Nanobody recognition of an acidic surface on a DUF4176 protein

An acidic protein surface poses a problem of solvation: its carboxylates are well served by water, and a binder that covers them must offer something in return. The site on this DUF4176 domain-containing protein from Bacillales mixes such groups with aliphatic and aromatic side chains, across loops, strands and a helical stretch. The structures and outcomes described here are computed from models of the interface, not measured.

Target sequence: MRNWFSAGLLMYVLLVGCTQKETSDTATEVGDELLPIGSVVITDIVEAEVMIYGRKQIRDDNEEVTYDYVAVPYPHGMISTDYNVFFYQDNIQEVIFKGYESDEEYEFREFLKEHFD

Starting nanobody: QVQLVESGGGSVQAGGSLRLSCAASGSLDDYAAVGWFRQAPGKEREGVAALYILVNMKYYANSVKGRFTVSLDNAKNTVYLQMNSLKPEDTALYYCAARELNTGSSHPFGGYAYWGQGTQVTVSA

Residues are numbered sequentially along each chain, without an antibody scheme. The nanobody's CDR2 lies against target V46, P73 and Y83, while CDR3 meets target D60, D61 and D82. Each design is compared with the reference, the best design so far, initially the starting nanobody. All edits are in the binder.

With S105T and H107N in CDR3, predicted binding is stronger. S105 only grazes target D60, whereas threonine hydrogen-bonds to it. H107 rests against target D61; asparagine keeps that contact, adds a hydrogen bond and reaches target R59. Binder T103 also gains bonds to target D82. Small donors plausibly suit these carboxylates, and this design becomes the reference.

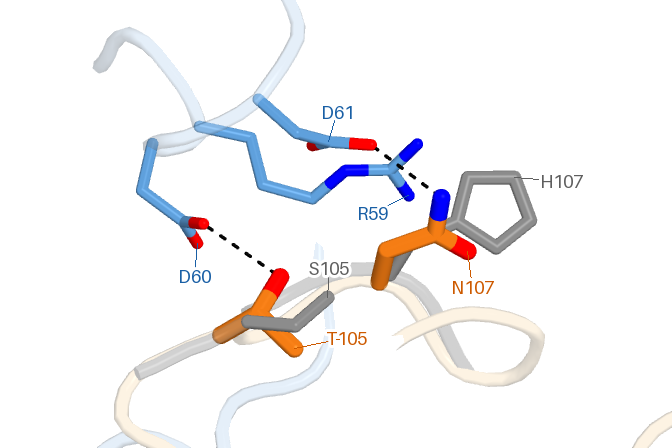
H107N and S105T beside target R59, D60 and D61, with old side chains gray, new ones orange and target residues blue. Each close-up shows one of several predicted models, with close polar atoms joined by dashes; the text counts only contacts that most of the models share.

Y59I in CDR2 with S106Y in CDR3 is computed to be strongly unfavorable. Isoleucine keeps tyrosine's contact with target V46 but loses I45. S106 bonds through its backbone to target D60 and through its hydroxyl to the backbone of target T81. The new ring packs against the target but makes neither bond, suggesting a poor exchange.

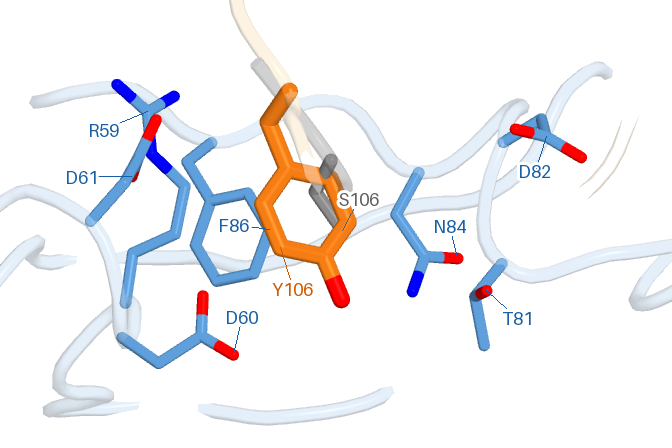
S106Y near target R59, D60, T81 and F86.

The CDR2 edits N56D and Y59R are expected to give a much weaker binder. Position 56 barely reaches target E47 in either form. The arginine loses target I45 and brings its positive charge near the target's own R59, so poorer packing and repulsion may both contribute.

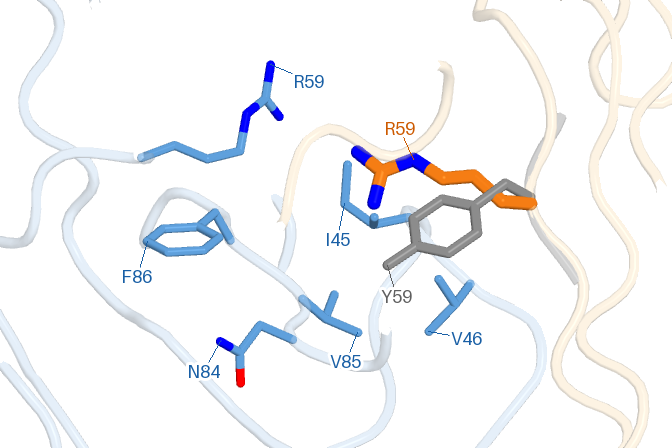
Y59R near target I45, V46 and R59.

V55T in CDR2 with L101K in CDR3 is computed to be favorable. Threonine, similar in shape to valine, retains target P73, H76 and Y83, and position 101 remains at the fringe near target D82. Binder R99 and N102 gain contacts with D82. Lysine may complement the acidic surroundings, but the edited residues' contacts do not explain the gain. Both edits enter the reference.

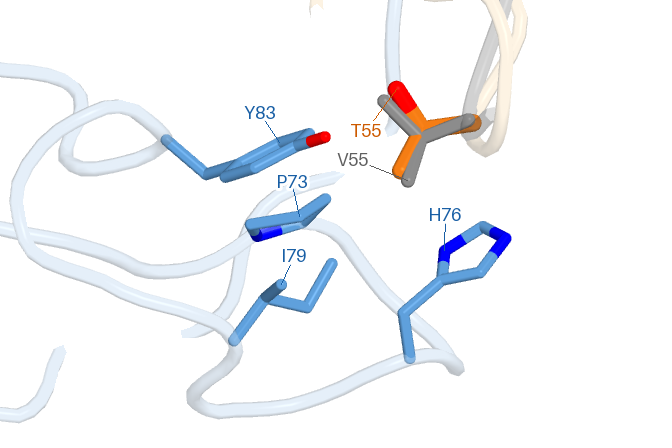
V55T with target P73, H76, I79 and Y83.

Combining T55V, T105Y and N107D weakens predicted binding. Valine touches the same target residues as threonine. In CDR3, however, tyrosine loses the hydrogen bond to target D60, and aspartate replaces a bond to target D61 with a like charge, making these the likelier causes.

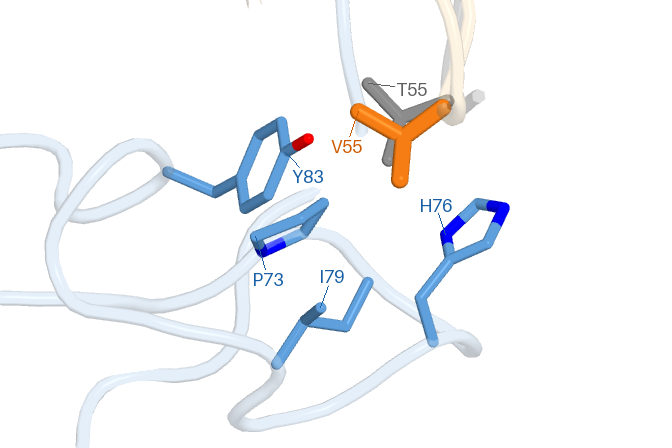
T55V with target P73, H76, I79 and Y83.

A design with I53P in CDR2 and T103S and G110L in CDR3 is expected to be a stronger binder. Position 53 has no steady target contact either way, serine preserves threonine's bonds to target D82, and leucine merely brushes target D61. Binder L54 gains packing on target I79 and Y83, so the benefit may come indirectly through loop shape. This becomes the reference.

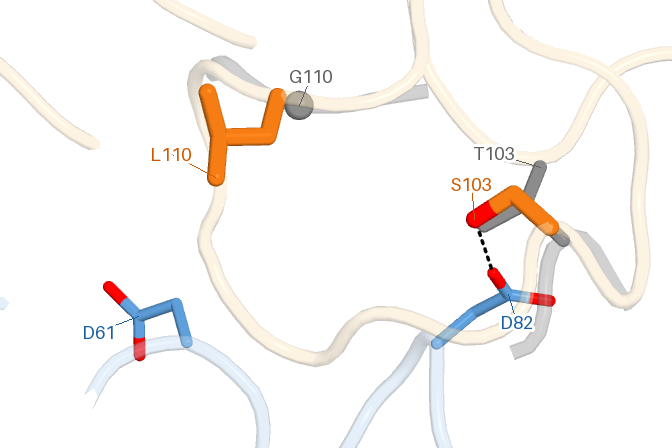
T103S and G110L with target D61 and D82.

Predicted binding is much weaker with T105Y and S106R. Tyrosine again forfeits the bond to target D60. Arginine forms a salt bridge with D60 and bonds to target T81, but serine's backbone bond to D60 disappears, as does the salt bridge from binder R99 to target D82. The new charge pair apparently cannot repay the wider disruption.

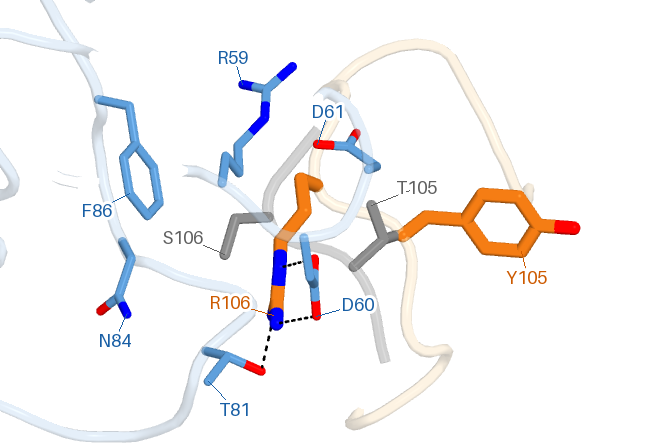
S106R and T105Y near target R59, D60, D61 and T81.

T55Y together with the CDR3 edit G104Q is computed to be highly unfavorable. Tyrosine adds target I79 to threonine's contacts, but binder L54 loses I79 and binder M57 loses target A48 and V85. Glutamine, like glycine, scarcely touches the target. The ring may be displacing its neighbors.

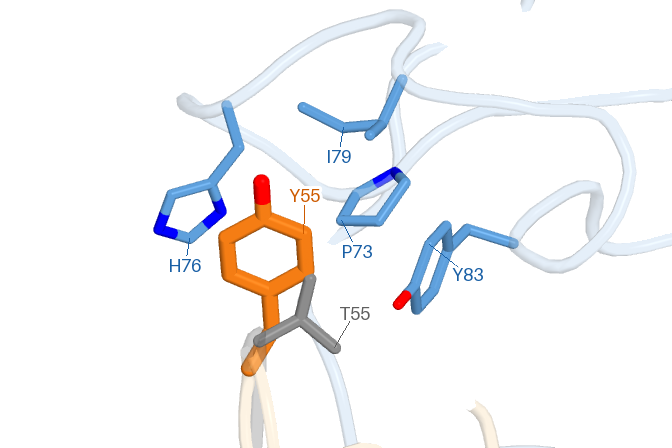
T55Y with target P73, H76, I79 and Y83.

G104A and S106L yield what is expected to be a far weaker binder. Alanine has no steady contact. Leucine still packs on target R59 and F86 but loses serine's bonds to D60 and T81. Binder R99, S103 and T105 lose polar interactions too, suggesting that the CDR3 contacts depend on one another.

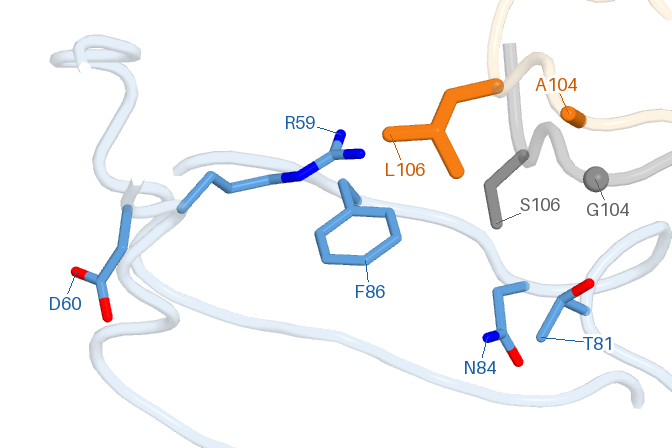
S106L and G104A near target R59, D60, T81 and F86.

With L54F and M57F in CDR2 and N102Q in CDR3, predicted binding is far weaker. Both phenylalanines lose target Y83, while gaining H76 and V50 respectively. Glutamine keeps the backbone bond to target D82. Binder K58 loses its backbone pairing with target E47, perhaps because rigid rings shift CDR2.

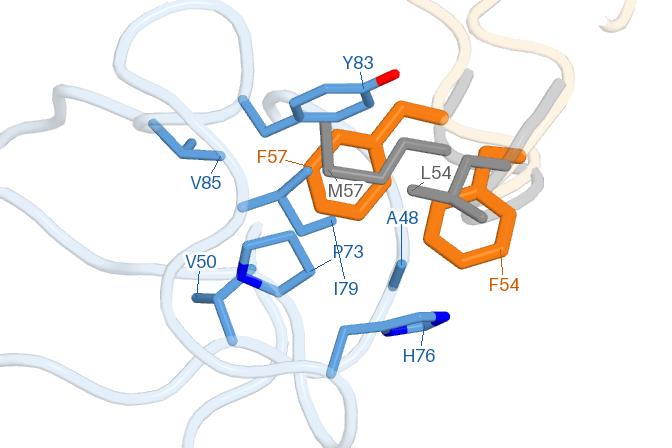
M57F and L54F near target A48, V50, P73, H76 and Y83.

Y59R paired with N107Y is computed to be unfavorable. Arginine now bonds to the backbone of target I45, but no longer packs on that residue and again approaches target R59. Y107 lies against target R59 and D60 without asparagine's bond to D61, and binder S106 loses its bonds to D60 and T81. Either edit could be responsible.

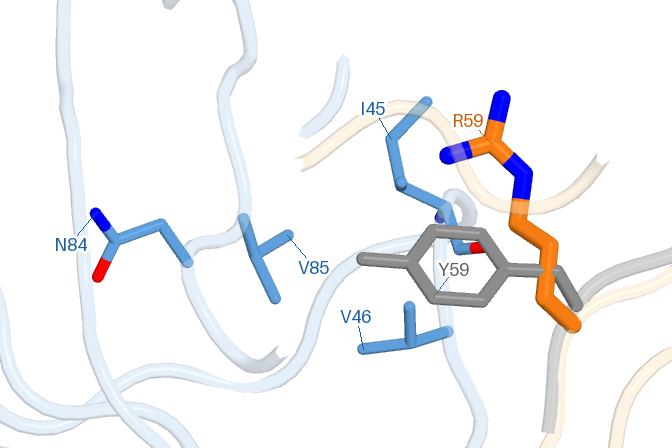
Y59R with target I45, V46, N84 and V85.

Predicted binding is also weaker for T55I with S106A. Isoleucine additionally reaches target I79, while binder M57 loses target P73 and V85. Alanine keeps the backbone bond to target D60 but has no hydroxyl for T81. The milder penalty than in designs with bulky residues at 106 suggests that size matters there.

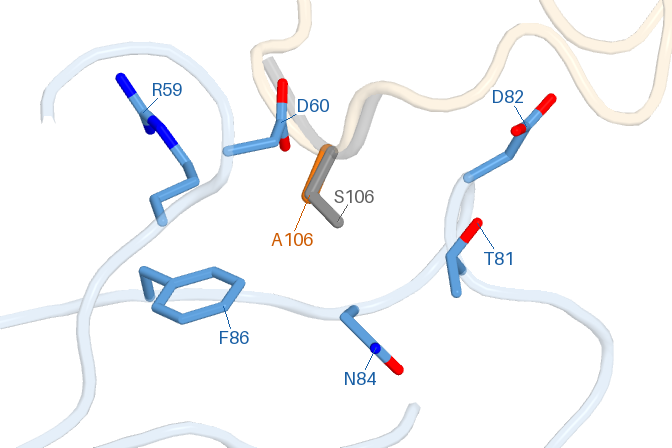
S106A near target R59, D60, T81 and F86.

The combination of T55G, Y59A and S106F is expected to be a much weaker binder. The model cannot place it reliably on the target, so its contacts are unknown. Chemically, it strips side chains that packed on target P73, Y83, I45 and V46, and removes the hydroxyl that bonded to target T81.

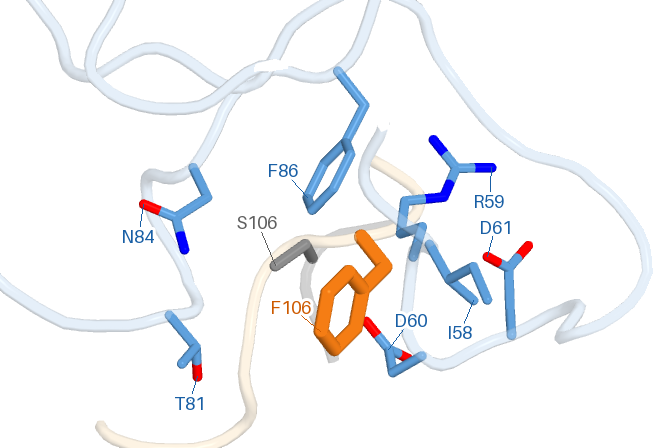
S106F, laid onto the reference pose, near target R59, D60, T81 and F86.

N102Y and N107D are computed to be unfavorable together. Tyrosine retains the backbone bond to target D82 and adds packing on S80. Aspartate gains a salt bridge with target R59 but faces D61, to which asparagine had bonded. Binder T105 and S106 lose their bonds to target D60, so the acidic neighbors seem to outweigh the lone arginine.

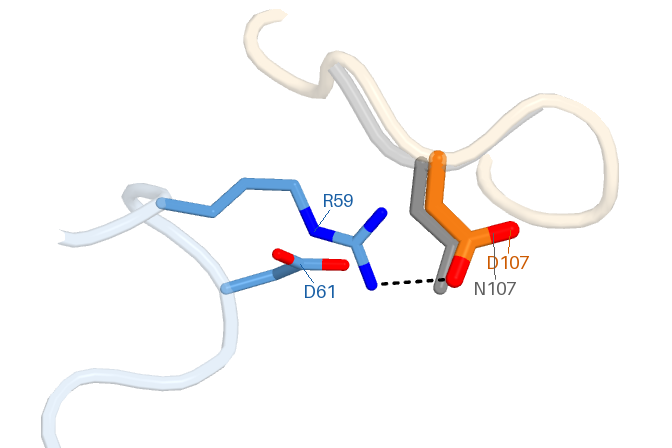
N107D with target R59 and D61.

For M57S with the CDR3 edit R99N, predicted binding is weaker. Methionine spans target V46, A48, P73, Y83 and V85, a patch that serine hardly reaches. Asparagine loses arginine's salt bridge and hydrogen bond to target D82. Both losses are plausible costs, and their shares cannot be separated.

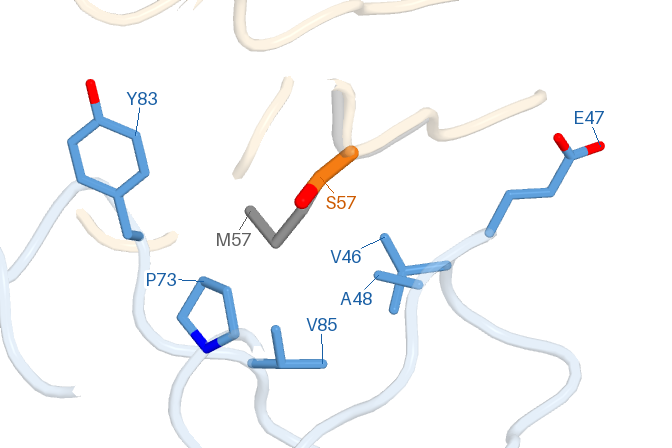
M57S near target V46, A48, P73, Y83 and V85.

Y59K with N102Y is expected to make a weaker binder. Lysine keeps target I45 and V46 and adds a bond to the I45 backbone, while Y102 keeps the bond to target D82 and touches S80. These contacts leave the decline unexplained, though a flexible, charged chain may cover nonpolar surface less well than a ring.

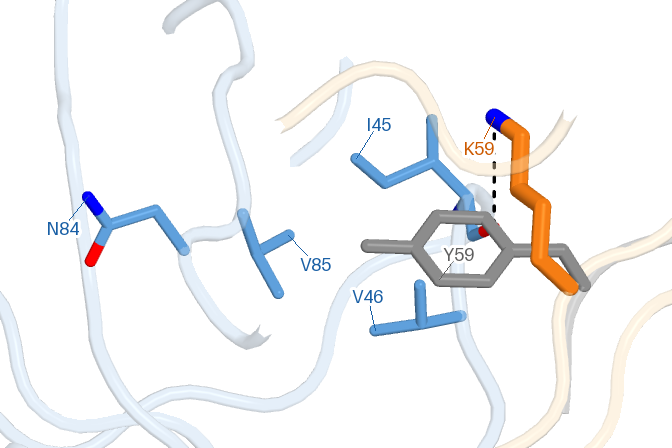
Y59K with target I45, V46, N84 and V85.

P53I and T105Y are computed to be unfavorable. The restored isoleucine, like proline, makes no steady contact, yet binder L54 loses target Y83, consistent with an indirect role for position 53. Tyrosine only skims target D60, where threonine had a hydrogen bond.

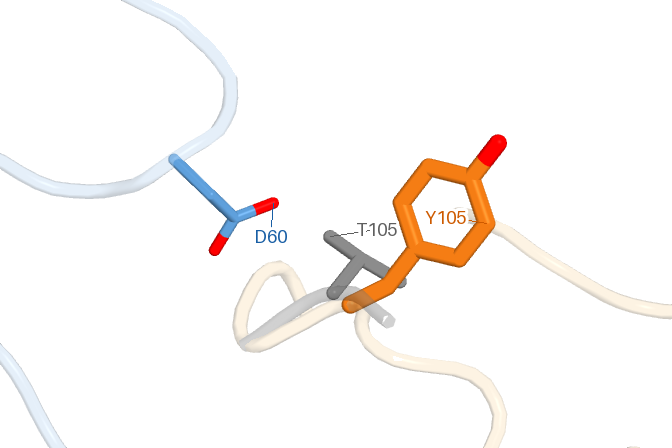
T105Y beside target D60.

The CDR2 pair Y52Q and K58Y weakens predicted binding. Glutamine still touches target Y83 and adds a bond to the backbone of D82, and Y58 preserves the backbone pairing and packing with target E47. No contact is evidently lost; giving up a ring beside Y83 or a positive charge beside E47 may be the cost.

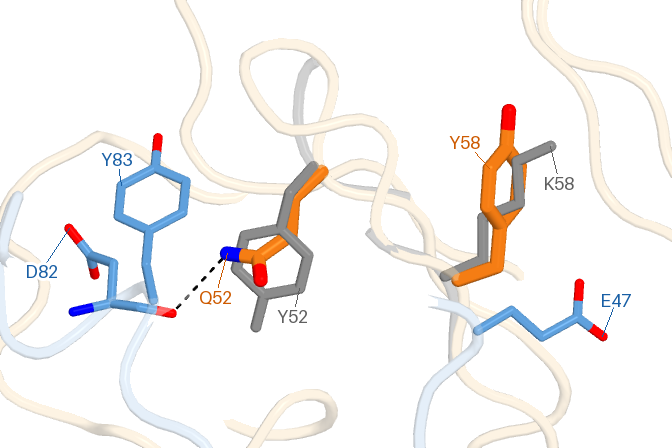
K58Y and Y52Q with target E47, D82 and Y83.

The best design overall carries I53P, V55T, L101K, T103S, S105T, H107N and G110L. It has a confidently modelled interface and is expected to be a much stronger binder than the starting nanobody.

Final sequence: QVQLVESGGGSVQAGGSLRLSCAASGSLDDYAAVGWFRQAPGKEREGVAALYPLTNMKYYANSVKGRFTVSLDNAKNTVYLQMNSLKPEDTALYYCAAREKNSGTSNPFLGYAYWGQGTQVTVSA

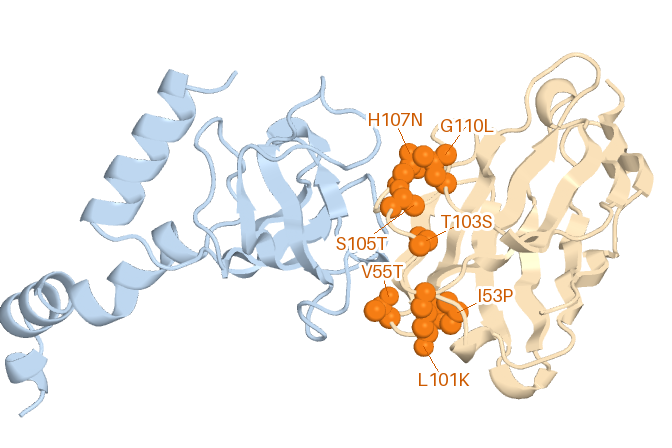
The final complex, with the target pale blue, the binder pale orange and side chains that differ from the start as orange spheres.

Because edits always come in groups, the preferences of single positions are inferences. On the target's nonpolar patch, the predictions favor close-fitting CDR2 side chains: an aromatic Y52 against target Y83, L54 against I79 and Y83, a compact T55 against P73 and H76, a flexible M57 across the patch, and Y59 over I45 and V46. Binder K58 pairs its backbone with target E47, and framework K65 bonds to the backbone of target D44.

At the carboxylates, the predictions favor the existing R99 salt bridge and small, neutral donors in CDR3: N102 and S103 for target D82, T105 and S106 for D60, and N107 for D61. They disfavor bulk at binder positions 55, 105 and 106, an acid at 107, and aliphatic or basic replacements for Y59. In these models, an added contact seldom compensates for disturbing the hydrogen bonds and packing around it.